How does a small helical protein cover a site where exposed hydrophobic side chains lie among charges of both signs? That is the problem posed by the strands and loops of this target, a lipocalin/cytosolic fatty-acid binding domain-containing protein from Laurasiatheria.

Target sequence: MALLLLSLGLSLVSTQELNPQAIVRKNYDMAKVSGVWYSVSMASDDMKRIEKDGDLRVFIQNIESLEDGSLKFNFQFMVLGECVKVAVVCEKTDRNGECTVNYEGDNRVLLSETDYKLYITFHLRNMRNGTETNVLALYGRVPDLSPSFLERFEKVCRKYGLGPQNILSLSDQNDCCKYKK

Starting minibinder, 94 residues: MSFEELLREFERLFREFLRINRGKTIENEDFLQAFTAAHRFQGVARELREYLKEAERSGGEEFSEEEYERYMRELRENIREMKRALREYKRAHQ

In silico complex, binder last:
């Protein structure tokens, strides 16, 4: 009995599937974006920035939706074996789901798609020293999203000209976790 | 200052930053500037290490003094930024 219940519980988590009918691509409710998120995957046209020690390799802890519609991102980063917590406020623009923030350059952040309850994809357009870098980030409400979400993320990446060689998995790569148990 | 000396100085500055921050979430502008300079330093240092590895593998044929100095200037700039940001924070909050 207990083993079966644990198996069913694990199956429900592992079988959380992408529901195409639940995908929102416009008219976002920013309050629903708030809460705990996990970094699952990233993609970029400049891989050095999202690989180990990359300046845009960030791990999300949570998002706070502010009264004015801006988003506060709470990240953690690994530097010299130490985990550092950072919060940045991304200022809302006139476009729903878009905000801007100065971090390692000028960033235009756009919510690309979400179902609110399982996943969210952000597009980051970074401008630094006259160079544009594109980054896509897949966040999950749980750290181990089912393959259907990763397949969806790959489809979103292709819209930006990013193929499998541009994509990294982050789900088991949170270096800020000094003690796994 | 050599690459090795810059790495030691970076570690010293970052340890001081950690001591002052005491594990708190960085929201303060001066601390954010110190942290972002530290984060950039780490990335550039990794790139320089990779560059030097490739130059060694090619027997020095791929080495450019101009490219090496570009990396070194960037590293030095981030060290200066870390120092400046830490000084400004301490002045305002001590």

Every structure and binding outcome here is a computed prediction, and none is an experimental measurement. Each mutant is made from and compared with the baseline, meaning the best design so far.

## Mutant 1: F35D

Assume F35D is introduced in the binder's second helix. Is binding predicted to drop?

Prediction: Yes, it is predicted to drop sharply, and the starting design remains the baseline.

F35 rests on a hydrophobic patch formed by target F77, V79, V84 and V86. Aspartate gives up that packing and brings a negative charge near target E104. Binder Q42 and R46 also lose hydrogen bonds to the target backbone at M78 and K52, respectively. This mutant alone cannot separate the cost of removing the ring from that of adding the charge.

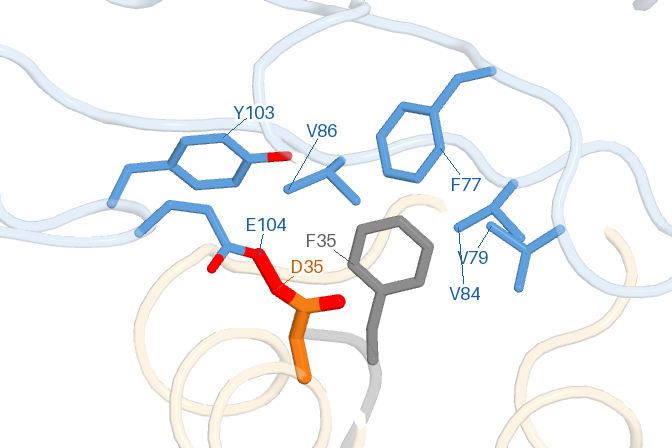
F35D is shown with the old side chain in gray, the new one in orange, and target F77, V79, V84, V86, Y103 and E104 in blue. Dashes in these pictures mark polar contacts in a single prediction; the description keeps to bonds found in a majority of the models.

## Mutant 2: I26V

Is the binder improved by I26V, in the loop between its first two helices?

Prediction: It appears so. Modelled binding improves, and I26V joins the baseline.

I26 forms backbone hydrogen bonds with target strand residues K85 and A87, while its side chain touches target V84 and V86. Valine, one carbon smaller, keeps the hydrogen bonds and the V86 contact. The V84 contact disappears, as does a salt bridge from binder R15 to target E82. These losses do not explain the gain, though a compact, beta-branched residue may fit more comfortably against the strand.

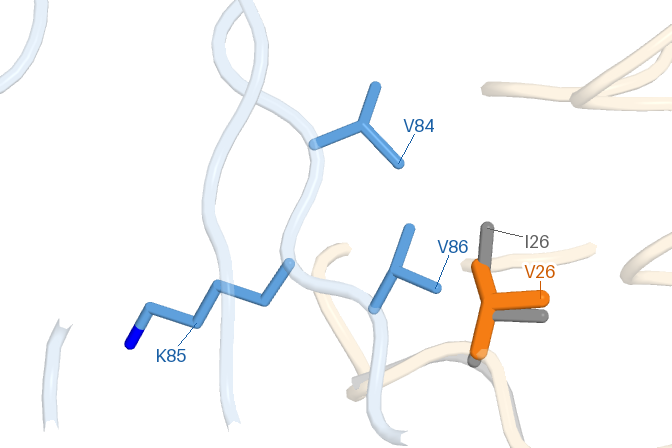
I26V is shown beside target V84, K85 and V86.

## Mutant 3: E27Q

Is the E27Q mutant expected to bind better than the baseline, worse, or the same?

Prediction: About the same, so the baseline keeps E27.

This binder loop residue forms a salt bridge with target K72 and lies against target A87. Glutamine, similar in shape but neutral, retains only the A87 contact. The salt bridge therefore seems to contribute little, as is common when water competes for both charges.

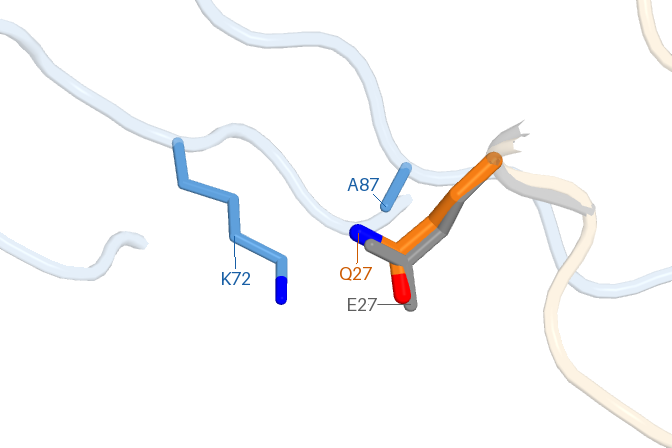
E27Q is shown with target K72 and A87.

## Mutant 4: R40E

Suppose R40E is made in the binder's second helix. Does predicted binding fall?

Prediction: Yes, it falls, and the substitution is set aside.

R40 forms a salt bridge with target E104, although it also lies near the positive target R128. Glutamate replaces that bridge with a pair of neighbouring negative charges, and binder T36 loses its packing against target Y103. Turning attraction to E104 into repulsion is the likely cost.

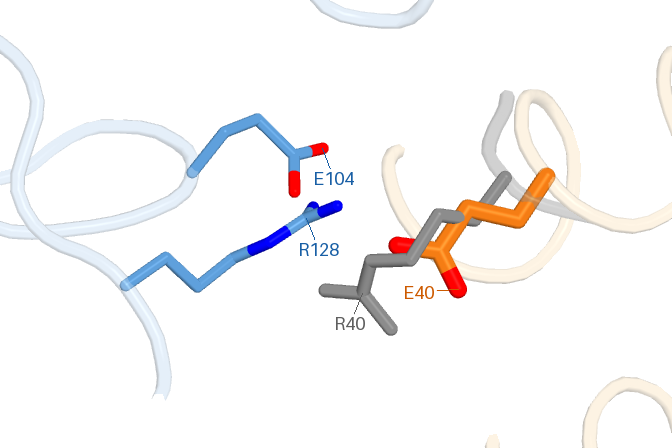
R40E is shown with target E104 and R128.

## Mutant 5: V26F

Does V26F, in the loop, improve the binder?

Prediction: It appears not. Computed binding is much worse, and V26 stays.

Phenylalanine preserves the backbone hydrogen bonds to target K85 and A87 and reaches target V84 as well as V86. Elsewhere, binder F14 gains contact with V84, and binder R15 regains its bridge to target E82. However, binder F17 leaves target V84, binder F35 leaves target V79, and binder Q42 loses its hydrogen bond to target D53. The bulky ring probably shifts the surrounding interface, so extra local contact need not mean a better fit.

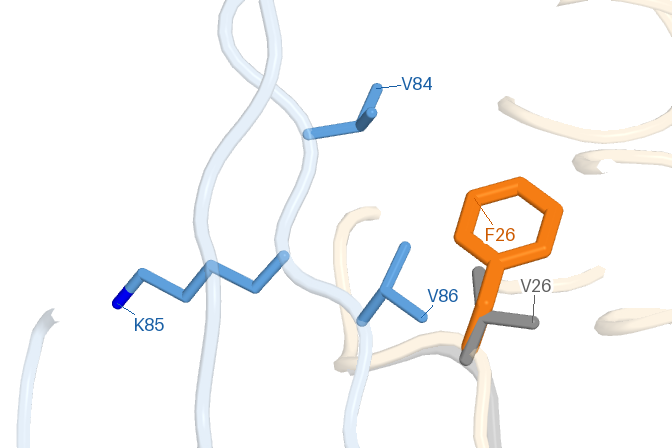
V26F is shown beside target V84, K85 and V86.

## Mutant 6: Q42A

With Q42A in the binder's second helix, is predicted binding better, worse, or the same?

Prediction: Essentially the same, and the baseline is unchanged.

Q42 hydrogen-bonds to target D53 and to the backbone of target M78 and L80, and it packs against D53 and V79. Alanine only grazes those last two residues. Among other shifts, binder H39 gains a hydrogen bond to the target G54 backbone and contact with V79, while binder E11 loses contact with target L80. The gains may offset the losses, or glutamine's hydrogen bonds may be worth little more than those it would make with water.

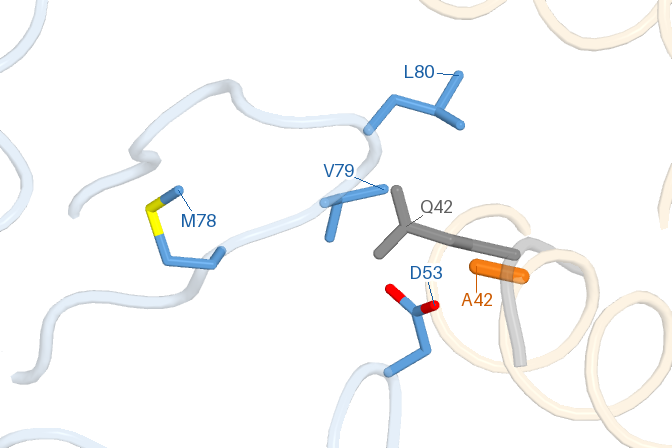
Q42A is shown with target D53, M78, V79 and L80.

## Mutant 7: E47D

Assume E47D is introduced in the second helix. Is binding predicted to weaken?

Prediction: No, it is predicted to stay roughly level. E47 is retained.

Both acids make only glancing contact with target K48. Nearby, binder R46 loses its salt bridge to target D53 and its packing against target K52, but gains a hydrogen bond to the K48 backbone. Binder R15 and H39 also gain polar contacts. The result is consistent with a peripheral position that tolerates a shorter side chain of the same charge.

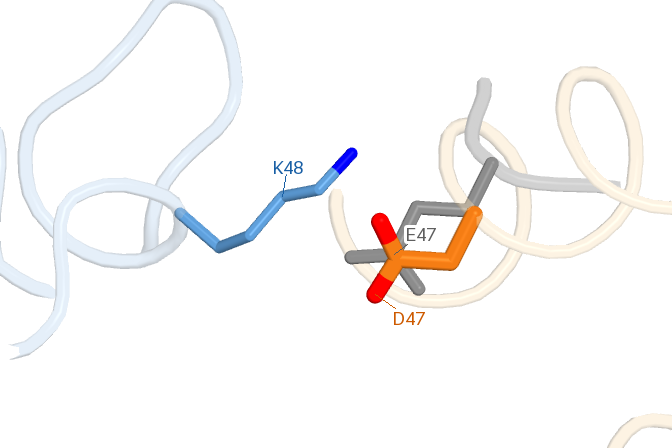
E47D is shown near target K48.

## Mutant 8: E27R

Is the binder improved by the loop substitution E27R?

Prediction: It appears not. Modelled binding worsens greatly, so E27 remains.

Arginine loses both the salt bridge to target K72 and the packing against target A87, and it finds no lasting partner. A new contact between binder F14 and target V84 does not make up the difference. Since neutral glutamine is tolerated here, the missing bridge is unlikely to be the whole cause. A long, positive side chain is probably repelled by K72 and unable to settle on A87.

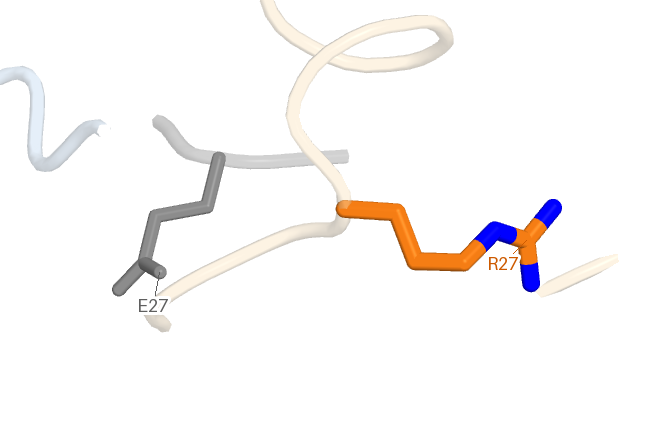
E27R is shown with the old binder laid onto the new pose and no target residue close enough to be drawn.

## Mutant 9: F31L

Is the F31L mutant predicted to bind better than the baseline, worse, or the same?

Prediction: Better. The baseline now carries I26V+F31L.

Position 31 lies in the binder's second helix, and neither phenylalanine nor leucine touches the target consistently. The one contact gained is packing between binder R40 and target E104, which hardly explains the result. Leucine may alter the binder's internal packing and, through it, how the helix meets the target.

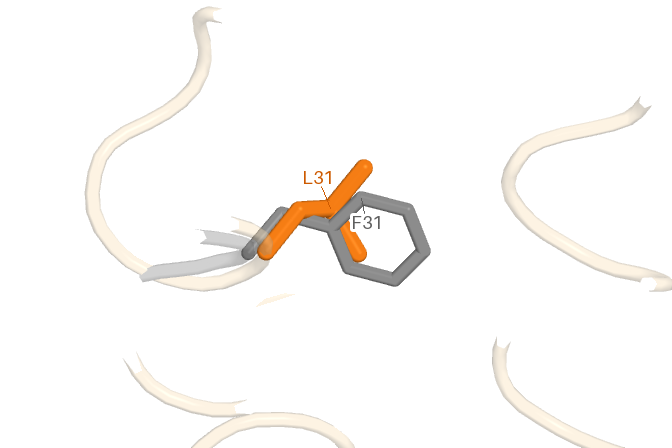
F31L is shown with no target residue close enough to be drawn.

## Mutant 10: F35D

Suppose F35D is now introduced into the I26V+F31L baseline. Is binding predicted to drop?

Prediction: Yes, a drop is predicted, and the baseline stands.

Where F35 covers target F77, V79, V84 and V86, aspartate reaches only F77. Binder L32 and T36 gain packing against target Y103 and E104, respectively, while binder Q42 loses its hydrogen bond to target D53. Aspartate is thus disfavored in both backgrounds, plausibly because a carboxylate must shed water to lie against a nonpolar patch.

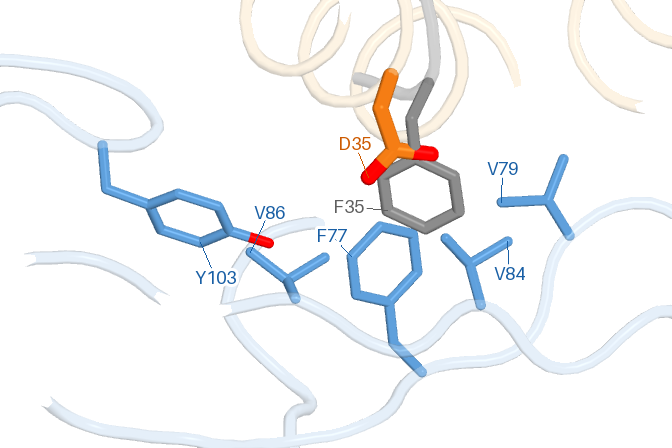
F35D is shown with target F77, V79, V84, V86 and Y103.

## Mutant 11: L32W

Does L32W, in the second helix, make this a better binder?

Prediction: It appears not. Computed binding worsens, and L32 is kept.

Leucine only brushes target V86 and Y103, whereas tryptophan packs against both and against target V88. Binder H39 also gains a hydrogen bond to Y103, and binder R46 gains one to the target K52 backbone. These contacts look favorable and do not account for the decline. The large indole ring may simply be awkward to accommodate.

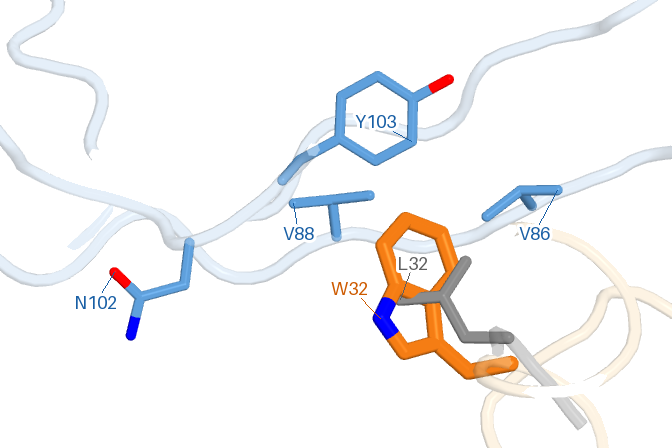
L32W is shown with target V86, V88, N102 and Y103.

## Mutant 12: V26Q

With V26Q in the binder's loop, is expected binding better, worse, or the same?

Prediction: Far worse, so valine stays.

The backbone hydrogen bonds to target K85 and A87 survive, but the packing against target V86 is lost. Those bonds persist with every residue tried here, which points to the side chain as the deciding factor. Glutamine seems too polar and flexible, and phenylalanine too large, while valine appears to fit better than the longer isoleucine.

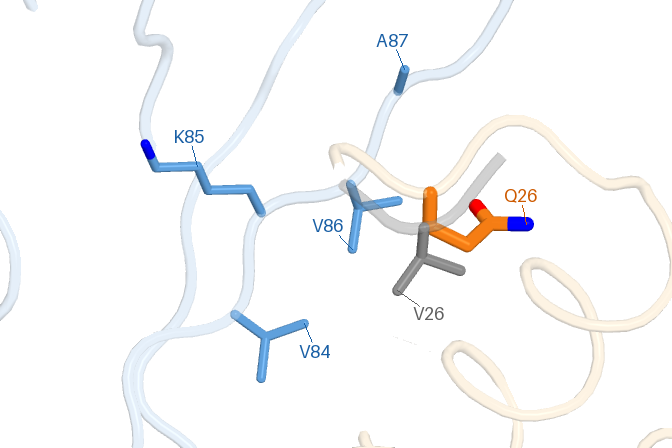
V26Q is shown beside target V84, K85, V86 and A87.

## Mutant 13: F14V

Assume F14V is made in the binder's first helix. Does predicted binding decline?

Prediction: Yes, it declines steeply, and F14 is retained.

F14 spans target V79, L80, E82 and V84, but valine reaches only V79 and L80. Binder Q42 also loses its packing against V79 and its hydrogen bonds to target D53 and the M78 backbone. Because Q42A has little effect on an earlier baseline, the lost reach of the ring is the likelier cause. Valine's weak preference for helices may add to it.

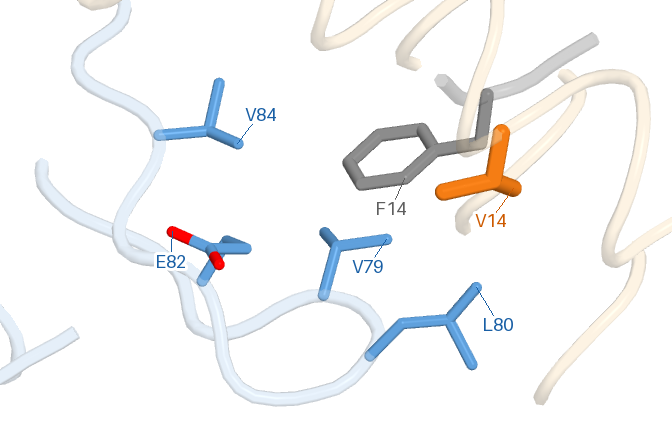
F14V is shown with target V79, L80, E82 and V84.

## Mutant 14: F35A

Is the binder improved by F35A in its second helix?

Prediction: It appears so. Modelled binding strengthens, and F35A joins the baseline.

Alanine gives up the ring's packing against target F77, V79, V84 and V86, and only skims F77 and V84. Other binder residues gain contacts: F10 with target V79, L32 with target V86, and T36 through a hydrogen bond to target E104. Binder R40 loses its packing against E104 but keeps the salt bridge. A small, helix-favoring residue may let the binder seat better overall. This suggests that F35D suffers from aspartate's charge or poor fit to a helix, rather than from the missing ring.

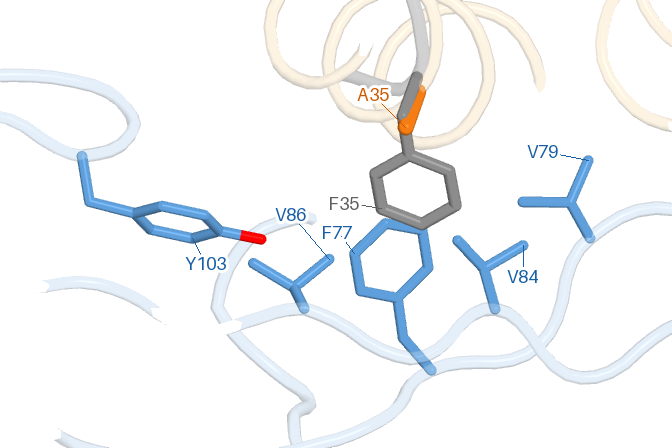
F35A is shown with target F77, V79, V84, V86 and Y103.

## Mutant 15: T36N

Is T36N, in the binder's second helix, predicted to leave binding better, worse, or the same?

Prediction: About the same, so T36 stays.

Threonine packs against target Y103 and hydrogen-bonds to target E104. Asparagine touches both and directs its hydrogen bond to Y103, while binder R40 regains packing against E104. The two small polar residues seem to offer comparable ways of meeting this surface.

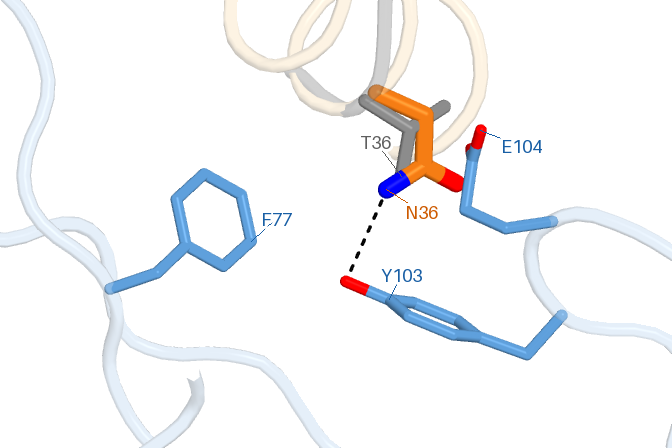
T36N is shown with target F77, Y103 and E104.

## What the target wants from a binder

The best design overall carries I26V+F31L+F35A, and its predicted binding is far better than that of the starting design, with a confidently modelled interface.

Final sequence: MSFEELLREFERLFREFLRINRGKTVENEDLLQAATAAHRFQGVARELREYLKEAERSGGEEFSEEEYERYMRELRENIREMKRALREYKRAHQ

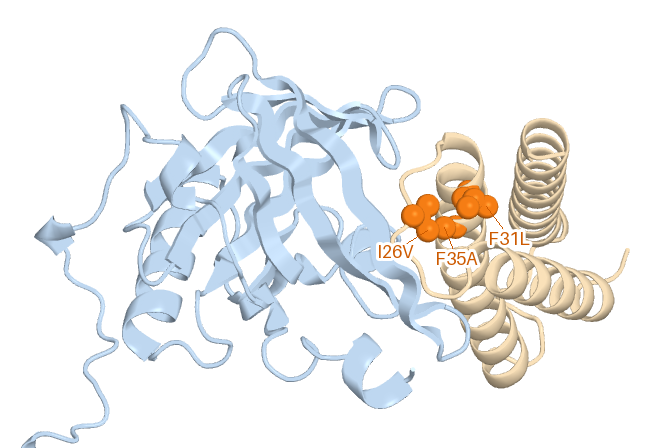
The final complex is shown with the target in pale blue, the binder in pale orange, and the side chains of I26V+F31L+F35A as orange spheres.

The predictions favor hydrophobic side chains sized to each position. In the binder's first helix, a large aromatic at 14 covers target V79, L80, E82 and V84, flanked by binder F10 and F17. In the loop, a compact valine at 26 rests on target V86 while its backbone pairs with target K85 and A87. In the second helix, the smaller nonpolar options fare better: leucine at 31 and 32, and alanine at 35.

Around this core, the predictions favor arginine over glutamate at binder position 40, facing target E104, and glutamate or glutamine at 27, near target K72. Individual polar contacts seem less decisive, since T36N, Q42A and E47D are each tolerated. The binder changes predicted to be harmful are reversing the charge at 27 or 40, placing aspartate at 35, shrinking 14 to valine, enlarging 32 to tryptophan, and making 26 either bulky or polar.